User: The target is the acyl carrier protein from Kordia.

Target sequence: MNNNQNLLKEKIAKVLTEVLSRNVQPNELTNEVDLINEIGLNSLQFLEFILEVENEFDIEIDVGNLDLRYFKKYMYLEKFISECIAEK

Starting minibinder: SRYEREAERLIAEAEDVKRRLDEEQARGGPGVPELLRELKSVGRQIFDVLEAAGDPELARRMKRELRRRV

Here is the predicted structure of the unmutated complex.
């Protein structure tokens, strides 16, 4: 795990902490963790998460084409966000 | 303040878009992606207004209102 992935995970945990109003530590974000059922993003929190991620990383995410399966495993979400950052 | 009034106006707009989104989802209509984009667009405008206001207390209060209504 390189420093860029660790920093990305730290920022995602920070965003989740803000959105969920509970402490989410980076070590909870294992590759297989389900953000919907285990971490607990519900429908509006999902949108808040997207907006806060956009602000945090200065990117734009097309929610109209977003595959919610990316939220079923953290590793999918991290890859997706990383790709969005690279493409901006 | 005018920032609070603008954020309130945008939250009301988000409420309306969310209602339309829920209806479209229930009928299985093809408009769901565009309504999601509309809802996110309004949400981003809210965040932009709150950032421009530069008032953390106002931002926390308006985000709480958004979560409650939308």
């Amino acid at each position: 795990m390189n420093n860029n992935q660790n920093l990305l995970k730290e920022k995602i945990a920070k965003v989740l902490t803000e959105v969920l109003s509970r402490n989410v530590q980076p070590n909870e974000l294992t590759n297989e963790v389900d953000l919907i059922n285990e971490i607990g993003l519900n429908s509006l929190q999902f949108l808040e998460f997207i907006l806060e991620v956009e602000n945090e990383f200065d990117i734009e995410i097309d929610v109209g084409n977003l595959d919610l399966r990316y939220f079923k495993k953290y590793m999918y979400l991290e890859k997706f966000i990383s790709e969005c950052i690279a493409e901006k | 303040s005018r920032y609070e009034r603008e954020a309130e106006r945008l939250i009301a707009e988000a409420e309306d878009v969310k209602r339309r989104l829920d209806e479209e989802q229930a009928r299985g209509g093809p408009g769901v992606p565009e309504l999601l984009r509309e809802l996110k667009s309004v949400g981003r405008q809210i965040f932009d207004v709150l950032e421009a206001a530069g008032d953390p207390e106002l931002a926390r209060r308006m985000k709480r209102e958004l979560r409650r209504r939308v």

All structures and binding effects here are computed predictions, not experimental measurements.

Would mutating the binder from L to T at position 36 give me a better design?

Advisor: No, it is predicted to be equivalent. L36, in the binder's second helix, only grazes the target's V63, and threonine rests against that same residue. The closer contact brings no clear benefit, so the starting design remains the template, the best design so far on which each mutant is built.

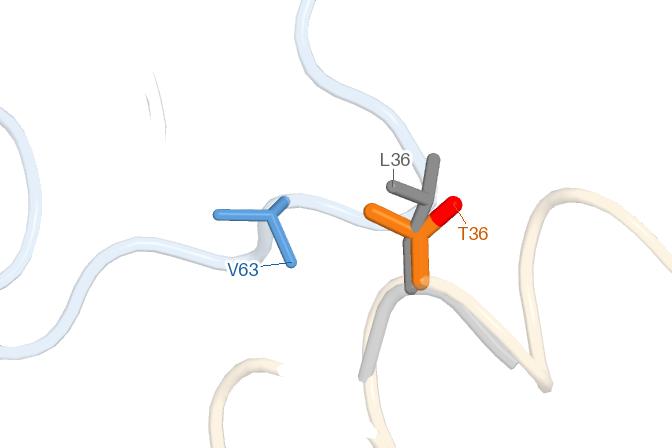
L to T at position 36 beside target V63, with the old side chain in gray, the new one in orange and the target's residues in blue. Each close-up shows one of several predicted models, with close polar atoms joined by dashes; the description keeps to bonds found in a majority of the models.

User: Should R to F at position 44 be considered a downgrade from the template?

Advisor: Yes, a large predicted downgrade. The binder's R44, in helix 2, forms salt bridges with the target's E54 and E60. With phenylalanine the complex cannot be modelled reliably, so its contacts are unknown, but an uncharged ring is probably a poor partner for two carboxylates.

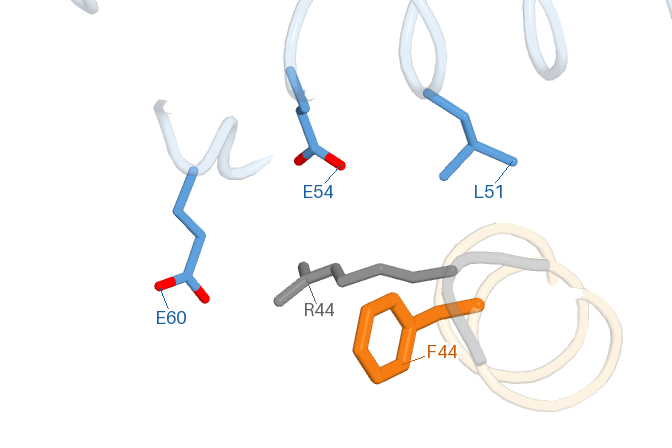
R to F at position 44, with target L51, E54 and E60.

User: Is it true that K to R at position 63 would leave binding unaffected?

Advisor: No, predicted binding rises. K63, in the binder's third helix, pairs with the target's E52, whereas arginine bridges to both E48 and E52, plausibly because its broad guanidinium group can span two acids. The binder's R67 also gains contact with target L44. This mutant becomes the template.

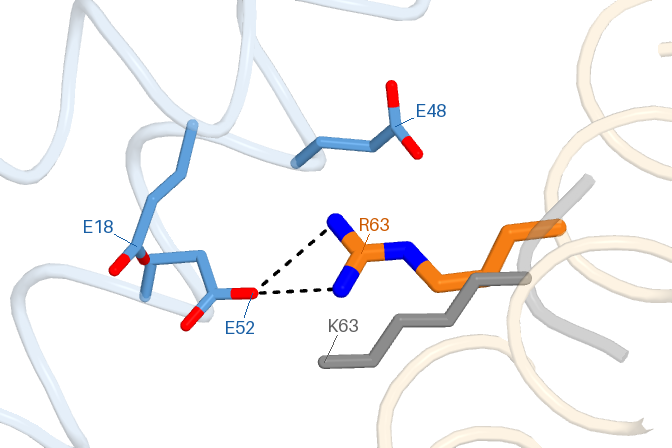
K to R at position 63, with target E18, E48 and E52.

User: Should I expect R to A at position 63 to leave binding intact, or change it?

Advisor: Expect it to change, much for the worse. Alanine gives up the salt bridges to target E48 and E52 and makes no lasting contact in their place. Together with the lysine comparison, this suggests that the position needs reach and positive charge.

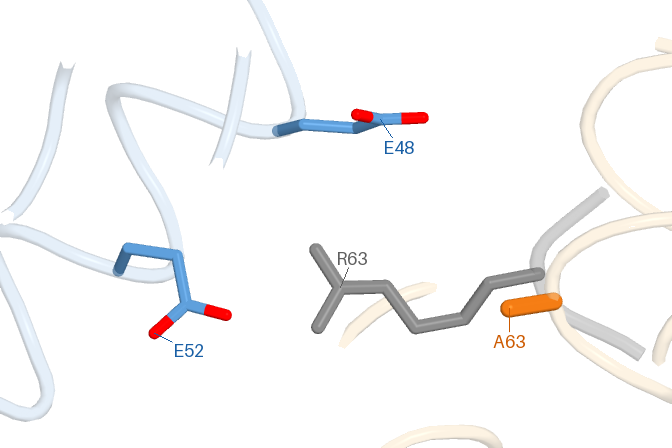
R to A at position 63, with target E48 and E52.

User: True or false: compared with the template, R to L at position 37 changes binding very little.

Advisor: False; modelled binding deteriorates sharply. R37, in binder helix 2, forms a salt bridge with D62 and lies against G64 in a target loop. Leucine trades both for contact with target V63, which apparently cannot make up for the lost charge pair.

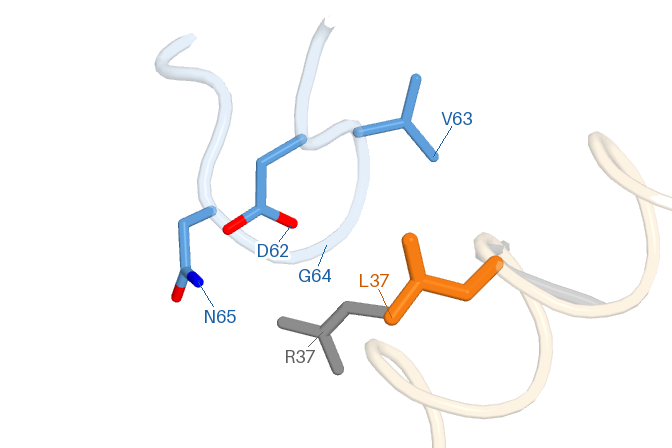
R to L at position 37, with target D62, V63, G64 and N65.

User: How does the mutant with K to F at position 40 compare with the template in affinity?

Advisor: Its predicted affinity falls far short. K40, in binder helix 2, lies along target L47, L51, E54 and V63, forms a salt bridge with E54 and hydrogen-bonds to the backbone of I61. The mutant has no dependable bound arrangement. Phenylalanine can supply neither polar interaction, and its ring may also fit poorly where a slender chain lies.

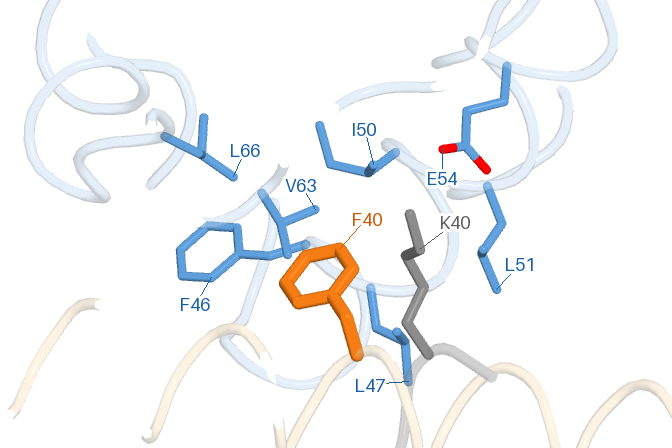
K to F at position 40, with target residues including L47, L51, E54 and V63.

User: Would ordering F to M at position 47 give me a better binder than I have now?

Advisor: No, an equivalent one by prediction. F47, in binder helix 2, sits against target L51 and E52, while methionine holds no consistent contact. The ring therefore seems to contribute little in this template, which stays as it is.

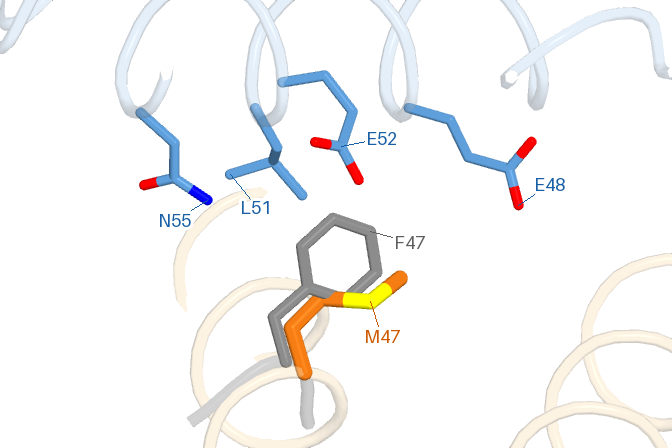
F to M at position 47, with target E48, L51, E52 and N55.

User: Is G to I at position 43 a downgrade from the template?

Advisor: No, a predicted upgrade. G43, in binder helix 2, scarcely reaches target L51, but isoleucine nestles against L44, L47 and L51, probably filling a gap over these hydrophobic residues. Nearby, binder L66 gains target L44, and binder F47 shifts from target E52 to E48, while binder K40 loses its packing against target L47 and E54. The template now carries I43 and R63.

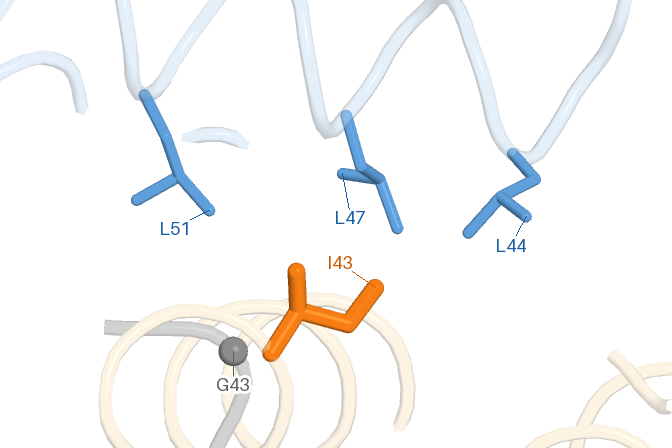
G to I at position 43, with target L44, L47 and L51.

User: Is it true that R to K at position 37 would leave binding unaffected?

Advisor: No, computed binding drops. Lysine keeps both the salt bridge to target D62 and the contact with G64, so the contacts do not explain the loss. Positive charge alone seems insufficient here, and the template keeps its arginine.

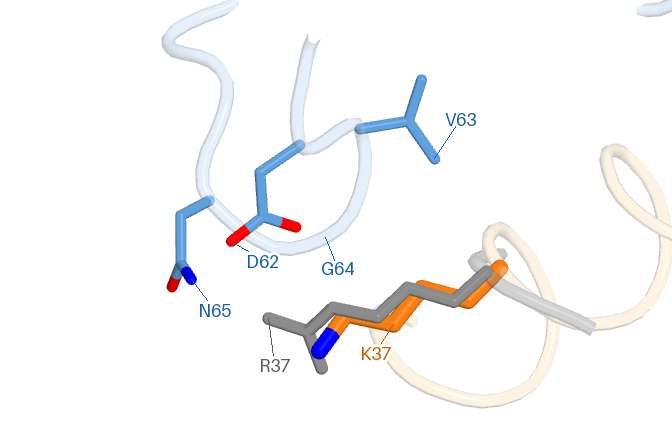
R to K at position 37, with target D62, V63, G64 and N65.

User: Should I expect K to R at position 18, together with V to Y at position 70, to leave binding intact or change it?

Advisor: Expect a change for the worse. K18, in binder helix 1, brushes target S43, and arginine has no stable contact. At the binder's tail, V70 touches target L44, while tyrosine touches both N42 and L44. The added contact does not explain the decline, and neither mutation can be blamed separately.

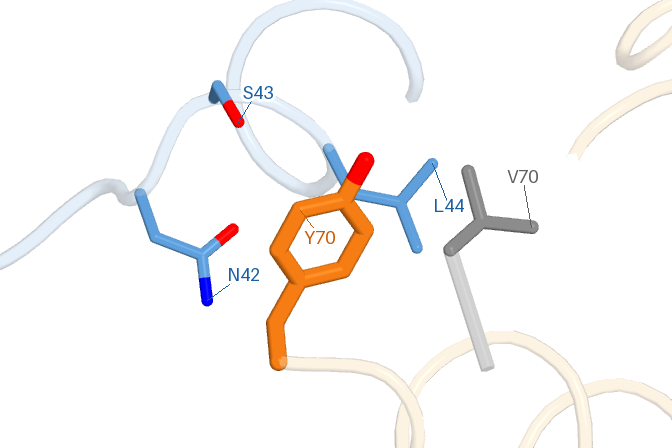
V to Y at position 70, with target N42, S43 and L44 and the old binder laid onto the new pose.

User: True or false: L to K at position 36 plus V to S at position 70 changes binding very little.

Advisor: False; predicted binding deteriorates greatly. In the template, binder L36 skims target V63 and binder V70 covers target L44, but the mutant cannot be placed on the target with confidence. Putting polar groups beside two hydrophobic residues may be the cause, though each mutation's share is unknown.

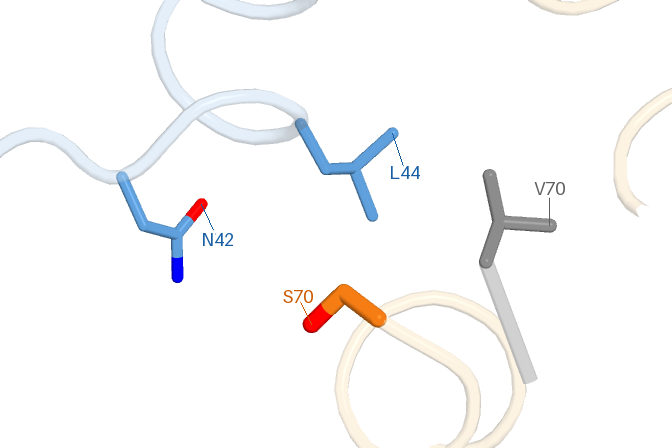
V to S at position 70, with target N42 and L44 and the mutant laid onto the earlier design's pose.

User: How does F to M at position 47, combined with R to H at position 67, compare with the template in affinity?

Advisor: It outperforms the template in predicted affinity. R67, in binder helix 3, rests on target L44; histidine keeps that contact, adds packing against E48 and hydrogen-bonds to it. Binder position 47 moves from target E48 and L51 to L51 and E52, and binder I43 loses target L47. The hydrogen bond may help, but methionine's neutral result alone comes from an earlier template, so the credit belongs to the pair. Both mutations join the template.

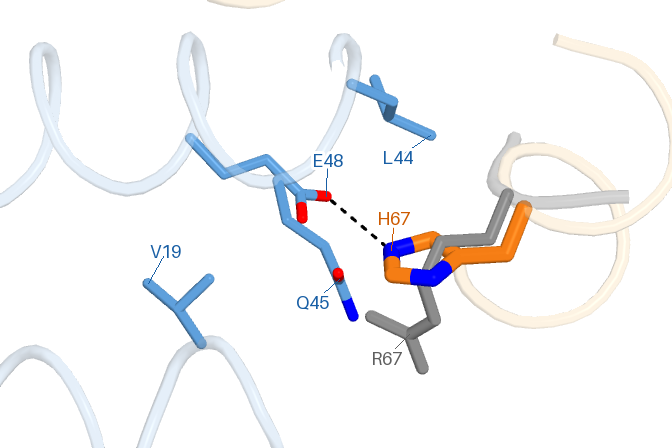
R to H at position 67, with target V19, L44, Q45 and E48.

User: Would ordering R to F at position 37 with R to A at position 44 give me a better binder?

Advisor: No, it is predicted to be worse. Phenylalanine loses the salt bridge to target D62 and the contact with G64, and only just reaches V63. Alanine still touches target L51 but loses the bridge to E54. Removing two charge pairs is the likely cost, though their effects cannot be separated.

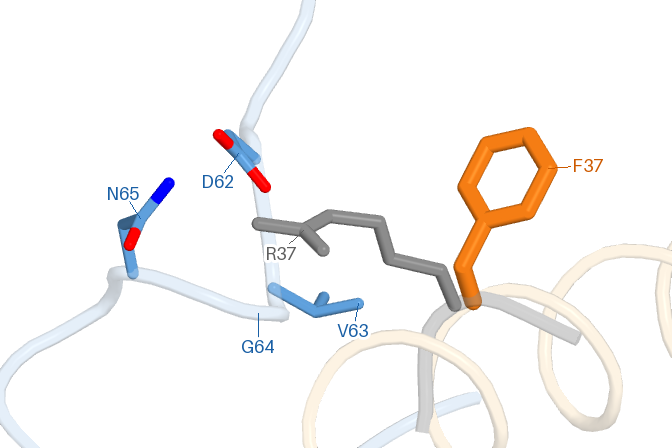
R to F at position 37, with target D62, V63, G64 and N65.

User: Should L to M at position 36 count as a downgrade?

Advisor: No, the prediction is essentially a lateral move. In this template, binder L36 contacts target L47 and V63, while methionine contacts F46 and V63. One hydrophobic partner replaces another, apparently at equal value, and the template keeps leucine.

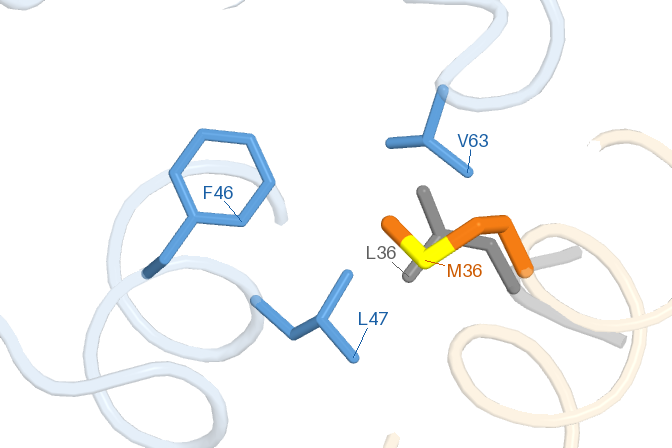
L to M at position 36, with target F46, L47 and V63.

User: Is it true that I to V at position 43 would leave binding unaffected?

Advisor: Yes, modelled binding is essentially unaffected. Valine is one carbon smaller but meets the same target residues, L44 and L51. Either branched side chain seems enough to cover the patch, and isoleucine stays in the template.

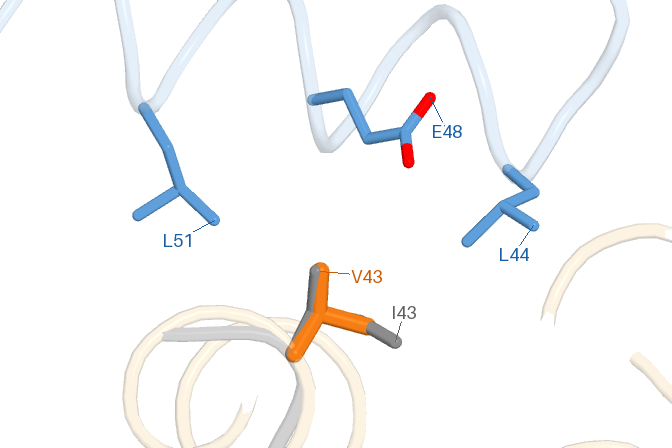
I to V at position 43, with target L44, E48 and L51.

User: Should I expect K to S at position 18 to leave binding intact, or change it?

Advisor: Expect it to stay intact. Serine loses lysine's glancing contact with target S43, and elsewhere binder I43 regains target L47. Position 18 appears peripheral to the interface, and the template is unchanged.

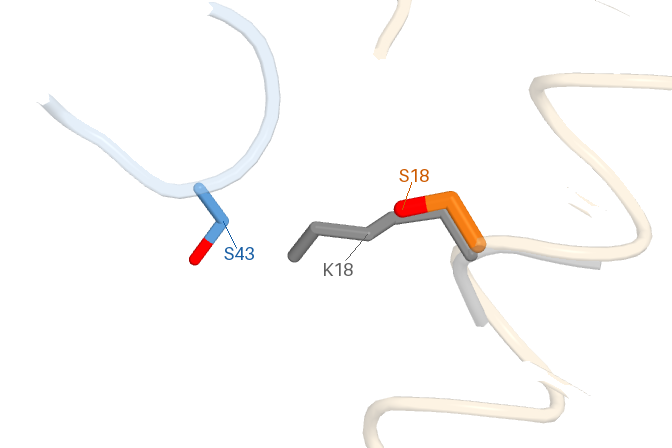
K to S at position 18, with target S43.

User: True or false: K to L at position 40 changes binding very little.

Advisor: False; computed binding deteriorates. Leucine preserves the packing against target L47, L51 and V63, but loses the salt bridge to E54 and the hydrogen bond to the I61 backbone. Binder I43 also gains target L47, while binder M47 loses target E52. As with phenylalanine, the likely problem is the missing amino group.

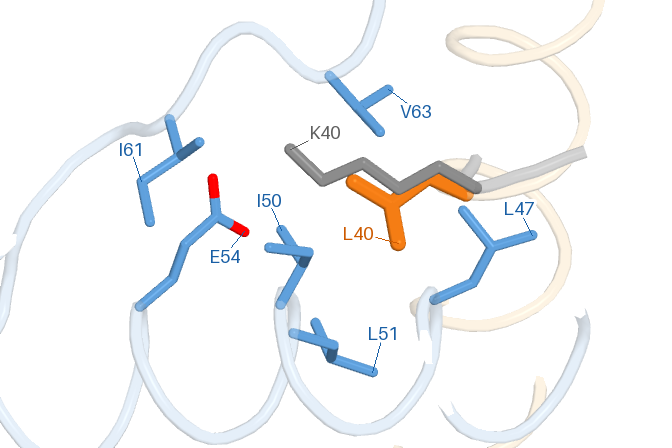
K to L at position 40, with target L47, I50, L51, E54, I61 and V63.

User: How does L to A at position 66 compare with the template in affinity?

Advisor: The predicted affinities match closely. L66, in binder helix 3, leans on target L44, which alanine hardly reaches. That contact seems dispensable, perhaps because the binder's I43, H67 and V70 also surround that residue. The template keeps L66.

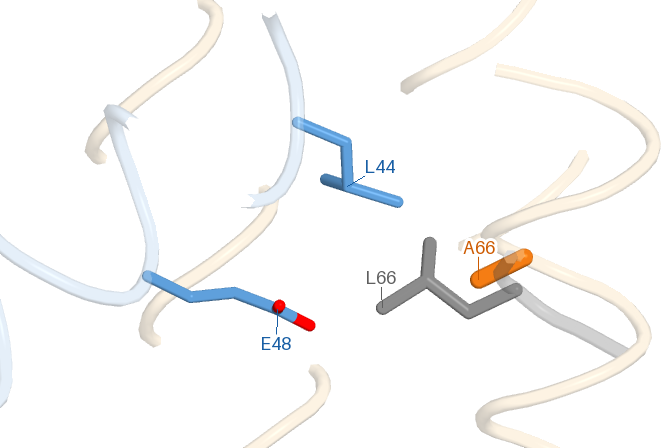
L to A at position 66, with target L44 and E48.

User: Would ordering P to Y at position 33 with H to S at position 67 give me a better binder?

Advisor: No, a far worse one by prediction. Tyrosine, early in binder helix 2, contacts target G64 as proline does. Serine loses histidine's packing and hydrogen bond with target E48 and keeps only a faint touch on L44, while binder I43 regains target L47. The losses at position 67 are a plausible cause, but replacing proline could matter too.

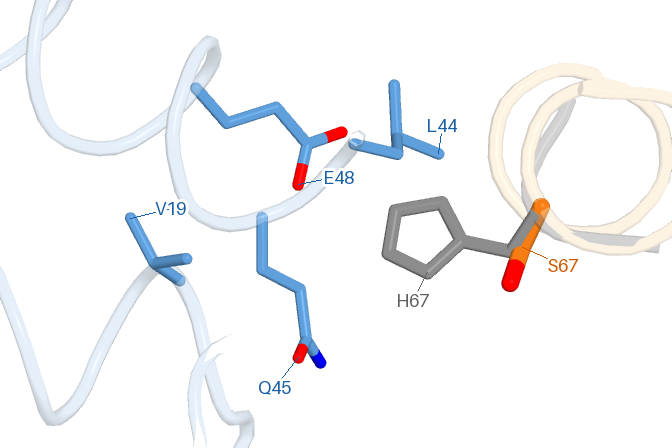
H to S at position 67, with target V19, L44, Q45 and E48.

User: Which design is best overall?

Advisor: The best predicted design is the current template: SRYEREAERLIAEAEDVKRRLDEEQARGGPGVPELLRELKSVIRQIMDVLEAAGDPELARRMRRELHRRV

It carries G to I at position 43, F to M at position 47, K to R at position 63 and R to H at position 67. It is predicted to bind far better than the starting design, and its interface is modelled with confidence.

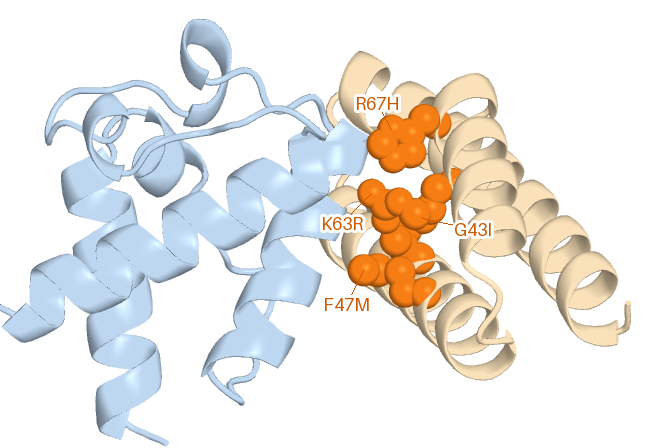
The whole final complex, with the target in pale blue, the binder in pale orange and the side chains that differ from the start as orange spheres.

User: What does this target want from a binder?

Advisor: The predictions favor hydrophobic cover for the target's L44, L47, L51 and V63, with positive side chains reaching the surrounding acids. On binder helix 2, that means arginine at 37 for target D62, lysine at 40 for target E54 and the I61 backbone, and arginine at 44 for target E54. Among these, position 43 does best with a branched hydrophobic residue, isoleucine or valine.

On binder helix 3, they favor arginine at 63, which pairs with target E48 in the final design. Histidine at 67, meeting target L44 and E48, is favored in combination with methionine at 47. The binder's P33, L39 and V70 add packing, though their individual worth is untested. There is room for variation, with serine tolerated at 18, threonine or methionine at 36, and alanine at 66.

The predictions argue against leaving glycine at binder position 43, using lysine for arginine at 37 or 63, and exchanging the charged residues at 37, 40, 44 or 63 for hydrophobic ones, even where the packing survives.